# Minibinder design against a Terrabacteria cupin

The target was a cupin from the Terrabacteria group.

Target sequence: MPVNKREDRPLTQMMVGVQRRTMLWGNSMLLAEIHIEPGGEVPLHDHPYEQIGYCIEGTFDFDIGEETHHIEAGGSWVVPSNVPHRAVATSKCFLVEVWSPARDDYKN

Starting binder: MRNLKGLTRAEKIAELKQEIKETKPIIDYYLYEADPDSKHNQFMLKYNQRQLAKAEAVLKEVQQ

Here is the predicted structure of the unmutated complex.
């Protein structure tokens, strides 16, 4: 489907304090919401997908490679393919992220 | 794992019990619903299993 509404997409609890809502995908890209409770952590990991995001609401500390960045609402980032990254929310976060290629493990 | 700094013993117990209660269905999702061939899903299963074990161990220590 070329368009979706949030209410039509399931919310997946990835770990305590971190939820994902995959909105849609095409041949090349997948877009999802990421919701992080204060103190919630997306642990250090990497993947072959390039990842771009935008912070709609909240604040978090974001490790990208060997650098730590403090992200606020209105901030954006790119994580190149296979670069380790980690996020820890310092307040309640609402993020929008895109992965390319469209990662199969998030297609639900 | 939840941040327990500044909590009373009773508050720590409550937070740990809630974390355990929340983590178990997440582990079930990765065991029974998520694609088992995904390396990311395998990583997430192991991560959540470690978080459960840690929370259970800390709860046992706090209750002693």
């Amino acid at each position: 489907m070329p368009v979706n509404k949030r209410e039509d997409r399931p919310l997946t609890q990835m770990m305590v304090g971190v939820q994902r809502r995959t909105m849609l995908w095409g041949n090349s890209m997948l877009l999802a919401e990421i919701h992080i409770e204060p103190g919630g952590e997306v642990p250090l990991h990497d993947h072959p997908y390039e990842q771009i995001g935008y912070c709609i609401e909240g604040t978090f500390d974001f490790d990208i490679g060997e650098e730590t960045h403090h992200i606020e609402a209105g901030g954006s980032w790119v994580v190149p393919s296979n670069v380790p990254h980690r996020a820890v929310a310092t307040s309640k976060c609402f993020l929008v992220e895109v992965w390319s290629p469209a990662r199969d493990d998030y297609k639900n | 794992m939840r941040n327990l700094k500044g909590l009373t013993r009773a508050e720590k117990i409550a937070e740990l019990k809630q974390e355990i209660k929340e983590t178990k269905p997440i582990i079930d999702y990765y065991l029974y619903e998520a694609d088992p061939d995904s390396k990311h899903n395998q990583f997430m299963l192991k991560y959540n299993q470690r978080q459960l074990a840690k929370a259970e161990a800390v709860l046992k220590e706090v209750q002693q």

All structures and effects on binding here are a model's predictions, plausible but unmeasured.

## The middle of helix 2

The first variant changed the binder's Y to E at position 47, where the tyrosine had packed against the target's M15 and P43. Predicted binding was weaker. E47 still reached P43 but lost M15, probably because a charged side chain covered this nonpolar patch less well than a ring.

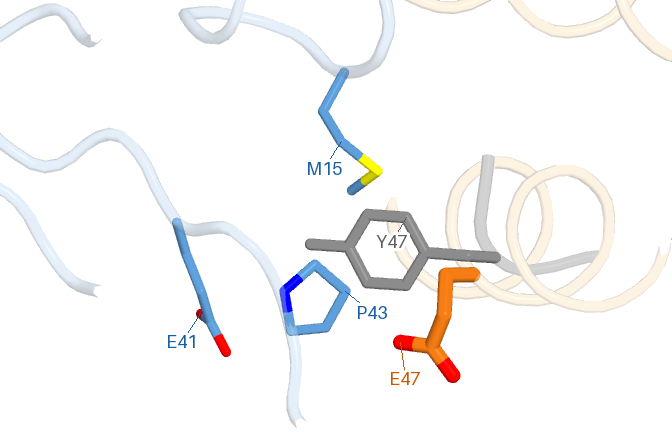
Y to E at position 47 beside the target's M15, E41 and P43, with the old side chain gray, the new one orange and target residues blue. Throughout, dashed lines are the polar contacts of just the one model drawn; some don't hold up in repeat predictions, and the text doesn't count them.

One turn away, M to Q at position 44 replaced a side chain resting on the target's M14 and M15. This scored far below the starting design. The binder could no longer be placed reliably, which suggested that a polar amide suited the two methionines poorly.

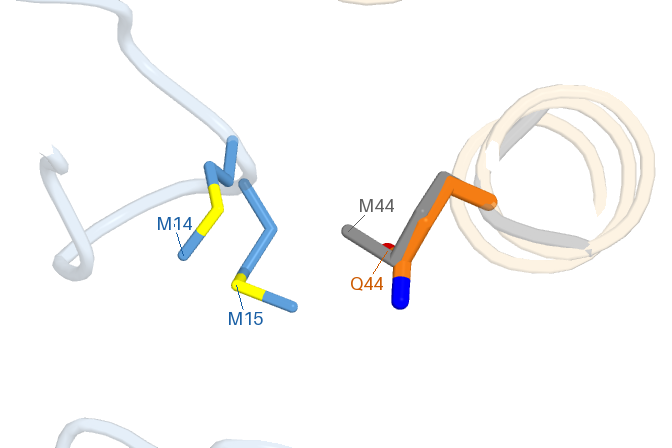
M to Q at position 44, laid onto the earlier design's pose, with the target's M14 and M15.

## The N-terminal loop and helix 1

The mutation N to S at position 3 altered a loop residue with no consistent target contact. The predicted effect was positive, and this became the best design so far. S3 made no steady contact either, but the binder's R2 gained a salt bridge to the target's E37, and the binder's E19 packed against the target's V16. Serine may have acted indirectly, by letting the loop settle differently.

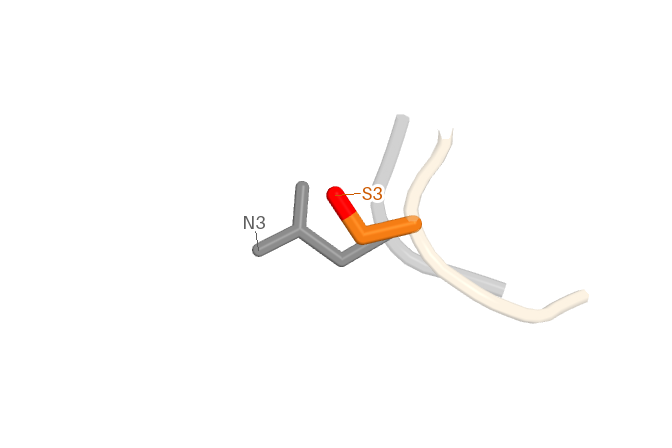
N to S at position 3, with no target residue near enough to draw.

In helix 1, E to Q at position 22 neutralized a residue that only grazed the target's V16. The variant scored below the best design so far. Q22 grazed V16 too, but the salt bridge from the binder's R2 to the target's E37 disappeared. The glutamate's charge may have helped position R2.

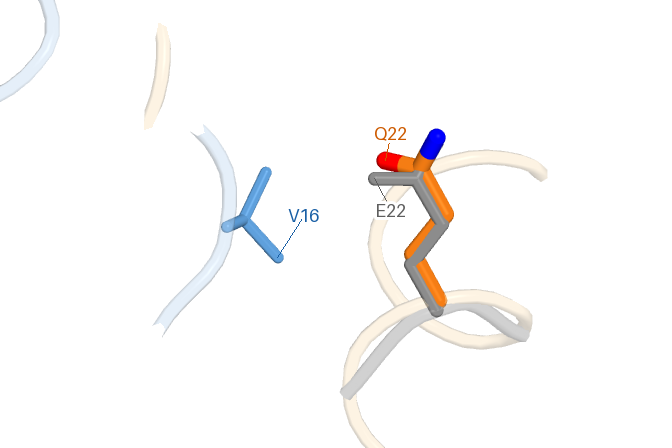
E to Q at position 22, with the target's V16.

## Along helix 2

Q to A at position 51 shortened a binder residue that had no lasting contact with the target. The mutation was expected to hurt binding. Alanine had no such contact either, so the interface offered no explanation.

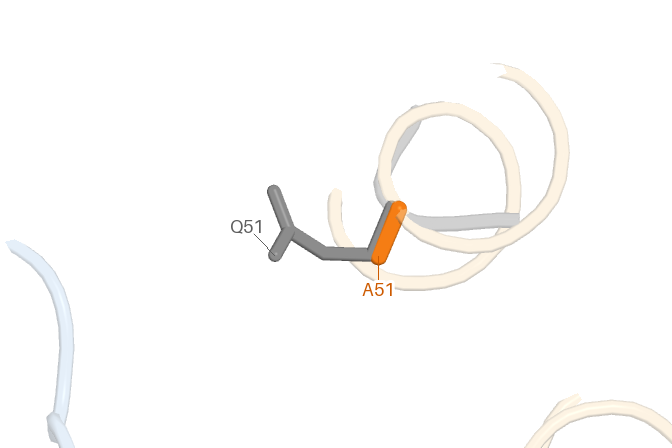
Q to A at position 51, with no target residue within drawing range.

Y to F at position 47 removed only the hydroxyl from the ring lying on the target's M15 and P43. Predicted binding weakened. F47 kept both contacts, so a ring alone was apparently not enough, although the contacts did not reveal what the hydroxyl contributed.

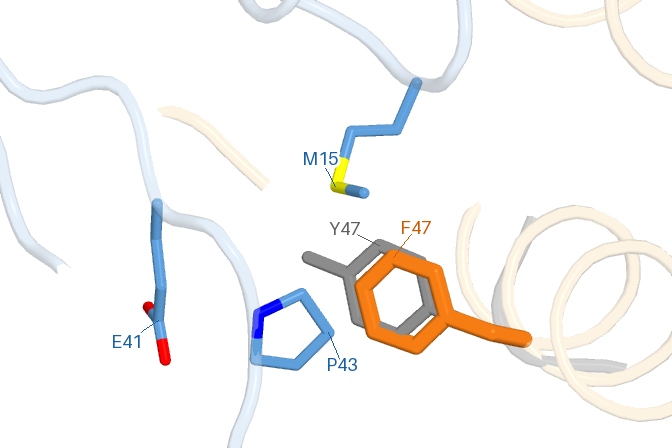
Y to F at position 47, with the target's M15, E41 and P43.

Next came N to H at position 48. The asparagine had hydrogen-bonded to the backbone of the target's M14 and packed against M15. The predicted effect was strongly negative, and no dependable binding arrangement emerged. A backbone hydrogen bond demands the right distance and angle, which the larger ring probably could not provide.

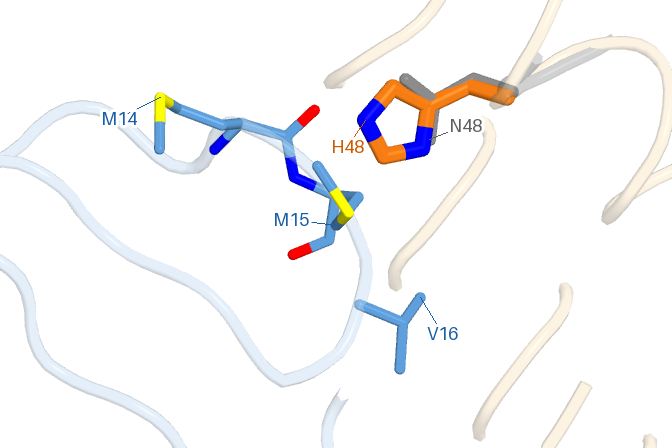
N to H at position 48, laid onto the earlier design's pose, with the target's M14, M15 and V16.

## Both helices, from the target's M14 to H45

E to W at position 22 put a large aromatic residue where the binder's glutamate had just brushed the target's V16. It scored far below the best design so far, and the binder's placement became uncertain. Like glutamine, tryptophan removed the negative charge, and its bulk may also have crowded this edge of the interface.

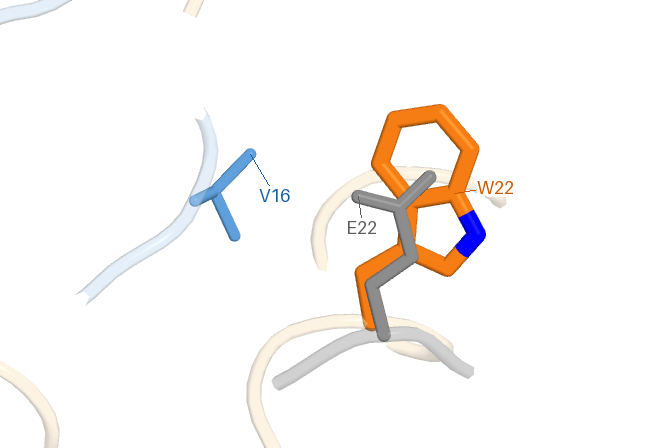
E to W at position 22, with the target's V16.

M to Q at position 44 was then tried with S3 in place, again replacing the methionine that lay against the target's M14 and M15. Predicted binding was much weaker. As before, the model found no convincing position for the binder, consistent with a need for nonpolar packing here.

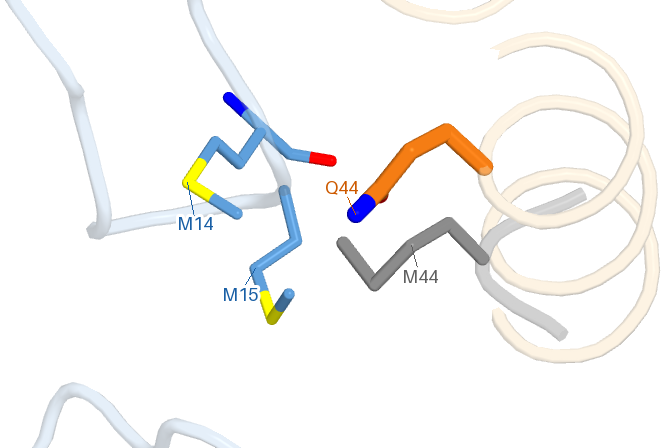
M to Q at position 44, with the target's M14 and M15.

The charge reversal E to K at position 19 affected a binder residue packed against the target's V16. Its predicted effect was negative. K19 kept that packing, but the binder's R2 lost its salt bridge to the target's E37. A new positive charge may have pushed the arginine out of place.

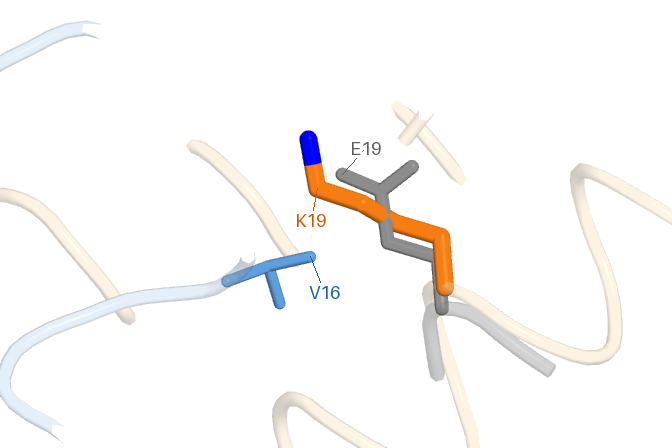
E to K at position 19, with the target's V16.

Farther along helix 1, I to S at position 26 replaced a side chain that spanned the target's Q13, M15 and V16. This was expected to hurt binding badly. The model gave no trustworthy complex, probably because a small polar serine could not fill the space the branched isoleucine had occupied.

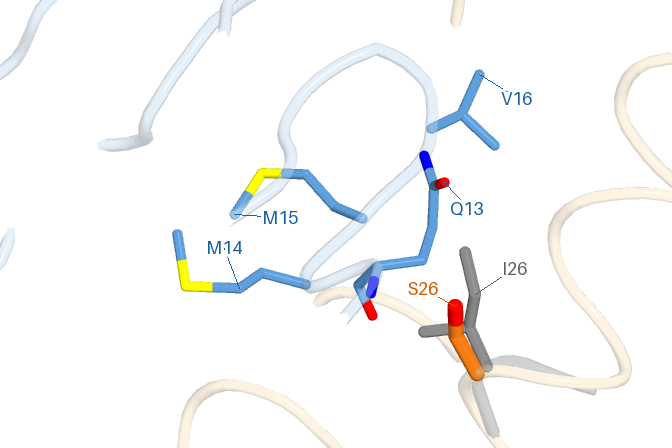
I to S at position 26, laid onto the earlier design's pose, with the target's Q13, M14, M15 and V16.

In helix 2, F to Y at position 43 added a hydroxyl to a ring packed against the target's P43 and H45. The variant scored far below the best design so far. The binder's Y43 stayed on the target's P43 and formed a hydrogen bond to the backbone of its L44, but lost H45. Accommodating the hydroxyl may have shifted the ring, at a cost the new bond did not repay.

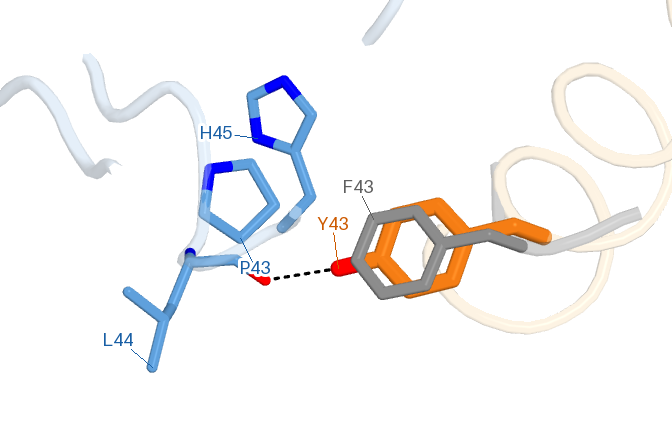
F to Y at position 43, with the target's P43, L44 and H45.

E to R at position 19 again replaced the binder glutamate resting on the target's V16. Predicted binding was weaker. R19 only skimmed V16, and the bridge between the binder's R2 and the target's E37 was lost. Since lysine had broken it too, the charge reversal was the likely cause.

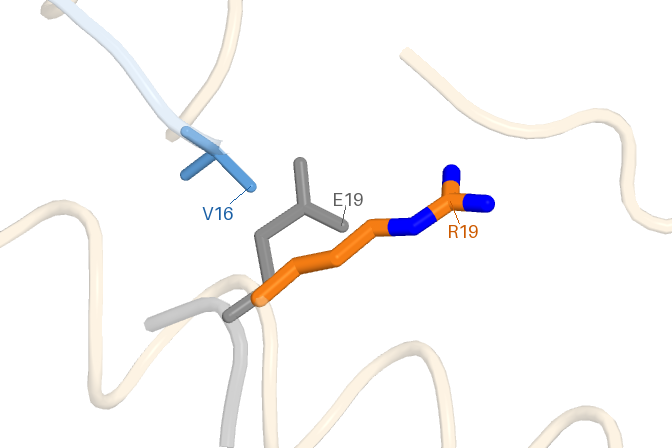
E to R at position 19, with the target's V16.

## The connecting loop and the start of helix 2

Between the helices, D to L at position 35 changed a binder residue that had made no steady target contact. The mutation was expected to help binding and was carried forward alongside S3. L35 packed against the target's D104 and D105. Leucine probably gained by adding contact surface while removing a negative charge near two aspartates.

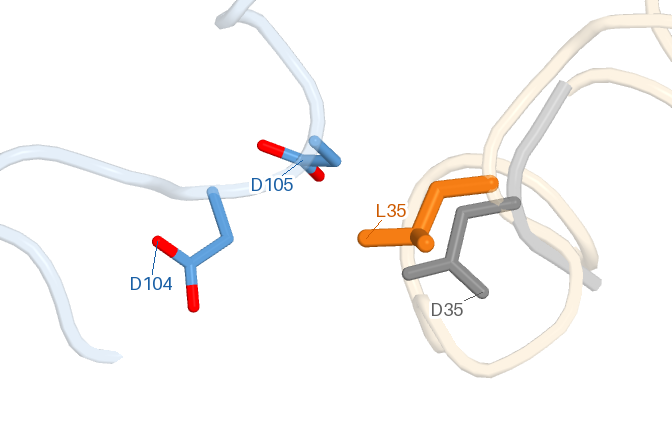
D to L at position 35, with the target's D104 and D105.

H to D at position 40 replaced a binder histidine that had packed against the target's H45. Predicted binding was stronger, making this the best design so far. D40 formed a salt bridge with the target's R103, though it also sat near the like-charged D105, and the binder's M44 lost its packing on the target's M14. The shorter side chain may have fitted better than the ring, with the attraction to R103 partly offset by repulsion.

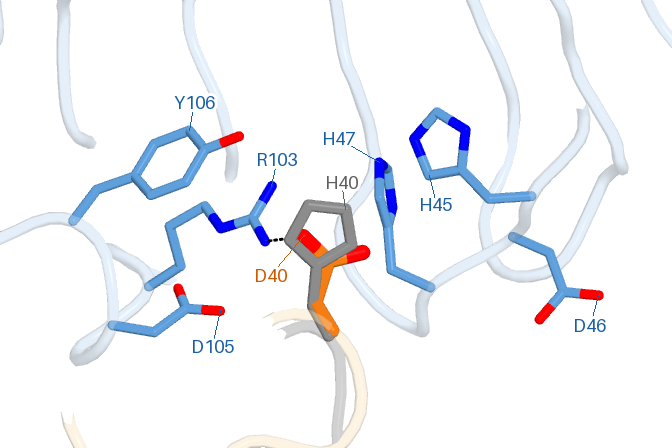
H to D at position 40, with the target's H45, D46, H47, R103, D105 and Y106.

D to V at position 40 removed both the salt bridge to the target's R103 and the like-charge pairing with its D105. The variant scored about level with the best design so far, so aspartate stayed. V40 lightly touched the target's H45, D46, H47, R103 and D105, while the binder's M44 gained packing on the target's P43 and H45. The salt bridge therefore seemed dispensable, perhaps because extra packing and relief from repulsion made up for it.

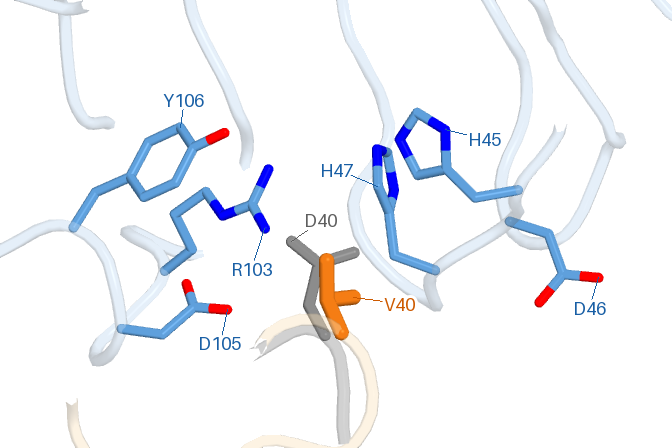
D to V at position 40, with the target's H45, D46, H47, R103, D105 and Y106.

## The whole interface

The best design overall carried N to S at position 3, D to L at position 35 and H to D at position 40. It scored far above the starting design, and its interface was predicted with confidence.

Final binder: MRSLKGLTRAEKIAELKQEIKETKPIIDYYLYEALPDSKDNQFMLKYNQRQLAKAEAVLKEVQQ

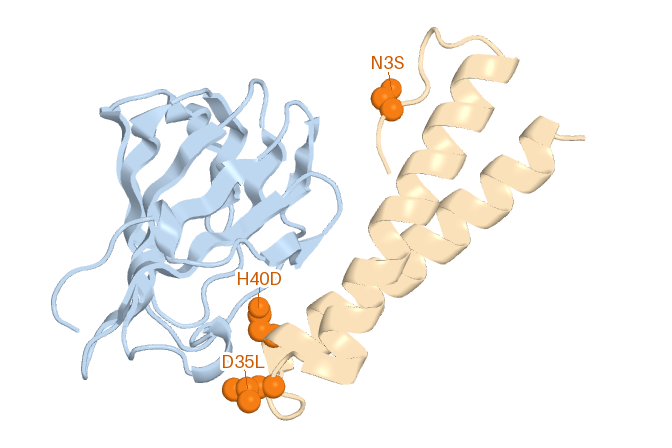
The final complex, with the target pale blue, the binder pale orange and side chains that differ from the start as orange spheres.

The predictions favored nonpolar packing around the target's Q13 to V16 and its P43 and H45, supplied by the binder's I26, F43 and M44. Tyrosine was preferred at binder position 47, and asparagine at 48 for its hydrogen bond to the target's M14 backbone. The binder's Y30 also bonded to that backbone, its Y29 packed on the target's T12, and its S38 bonded to the target's D105, but none of these three was varied.

At the edges, the predictions favored S3 and glutamates at binder positions 19 and 22, which together appeared to support the salt bridge from the binder's R2 to the target's E37. Near the target's R103 to D105, they favored leucine at binder position 35 and a compact residue at 40, either aspartate or valine.

The binder changes they disfavored most were polar replacements at 26 and 44, bulkier residues at 22 and 48, and an added hydroxyl at 43. Positive charge at 19, neutralizing 22, replacing Y47 with glutamate or phenylalanine, and trimming Q51 to alanine were also expected to weaken binding.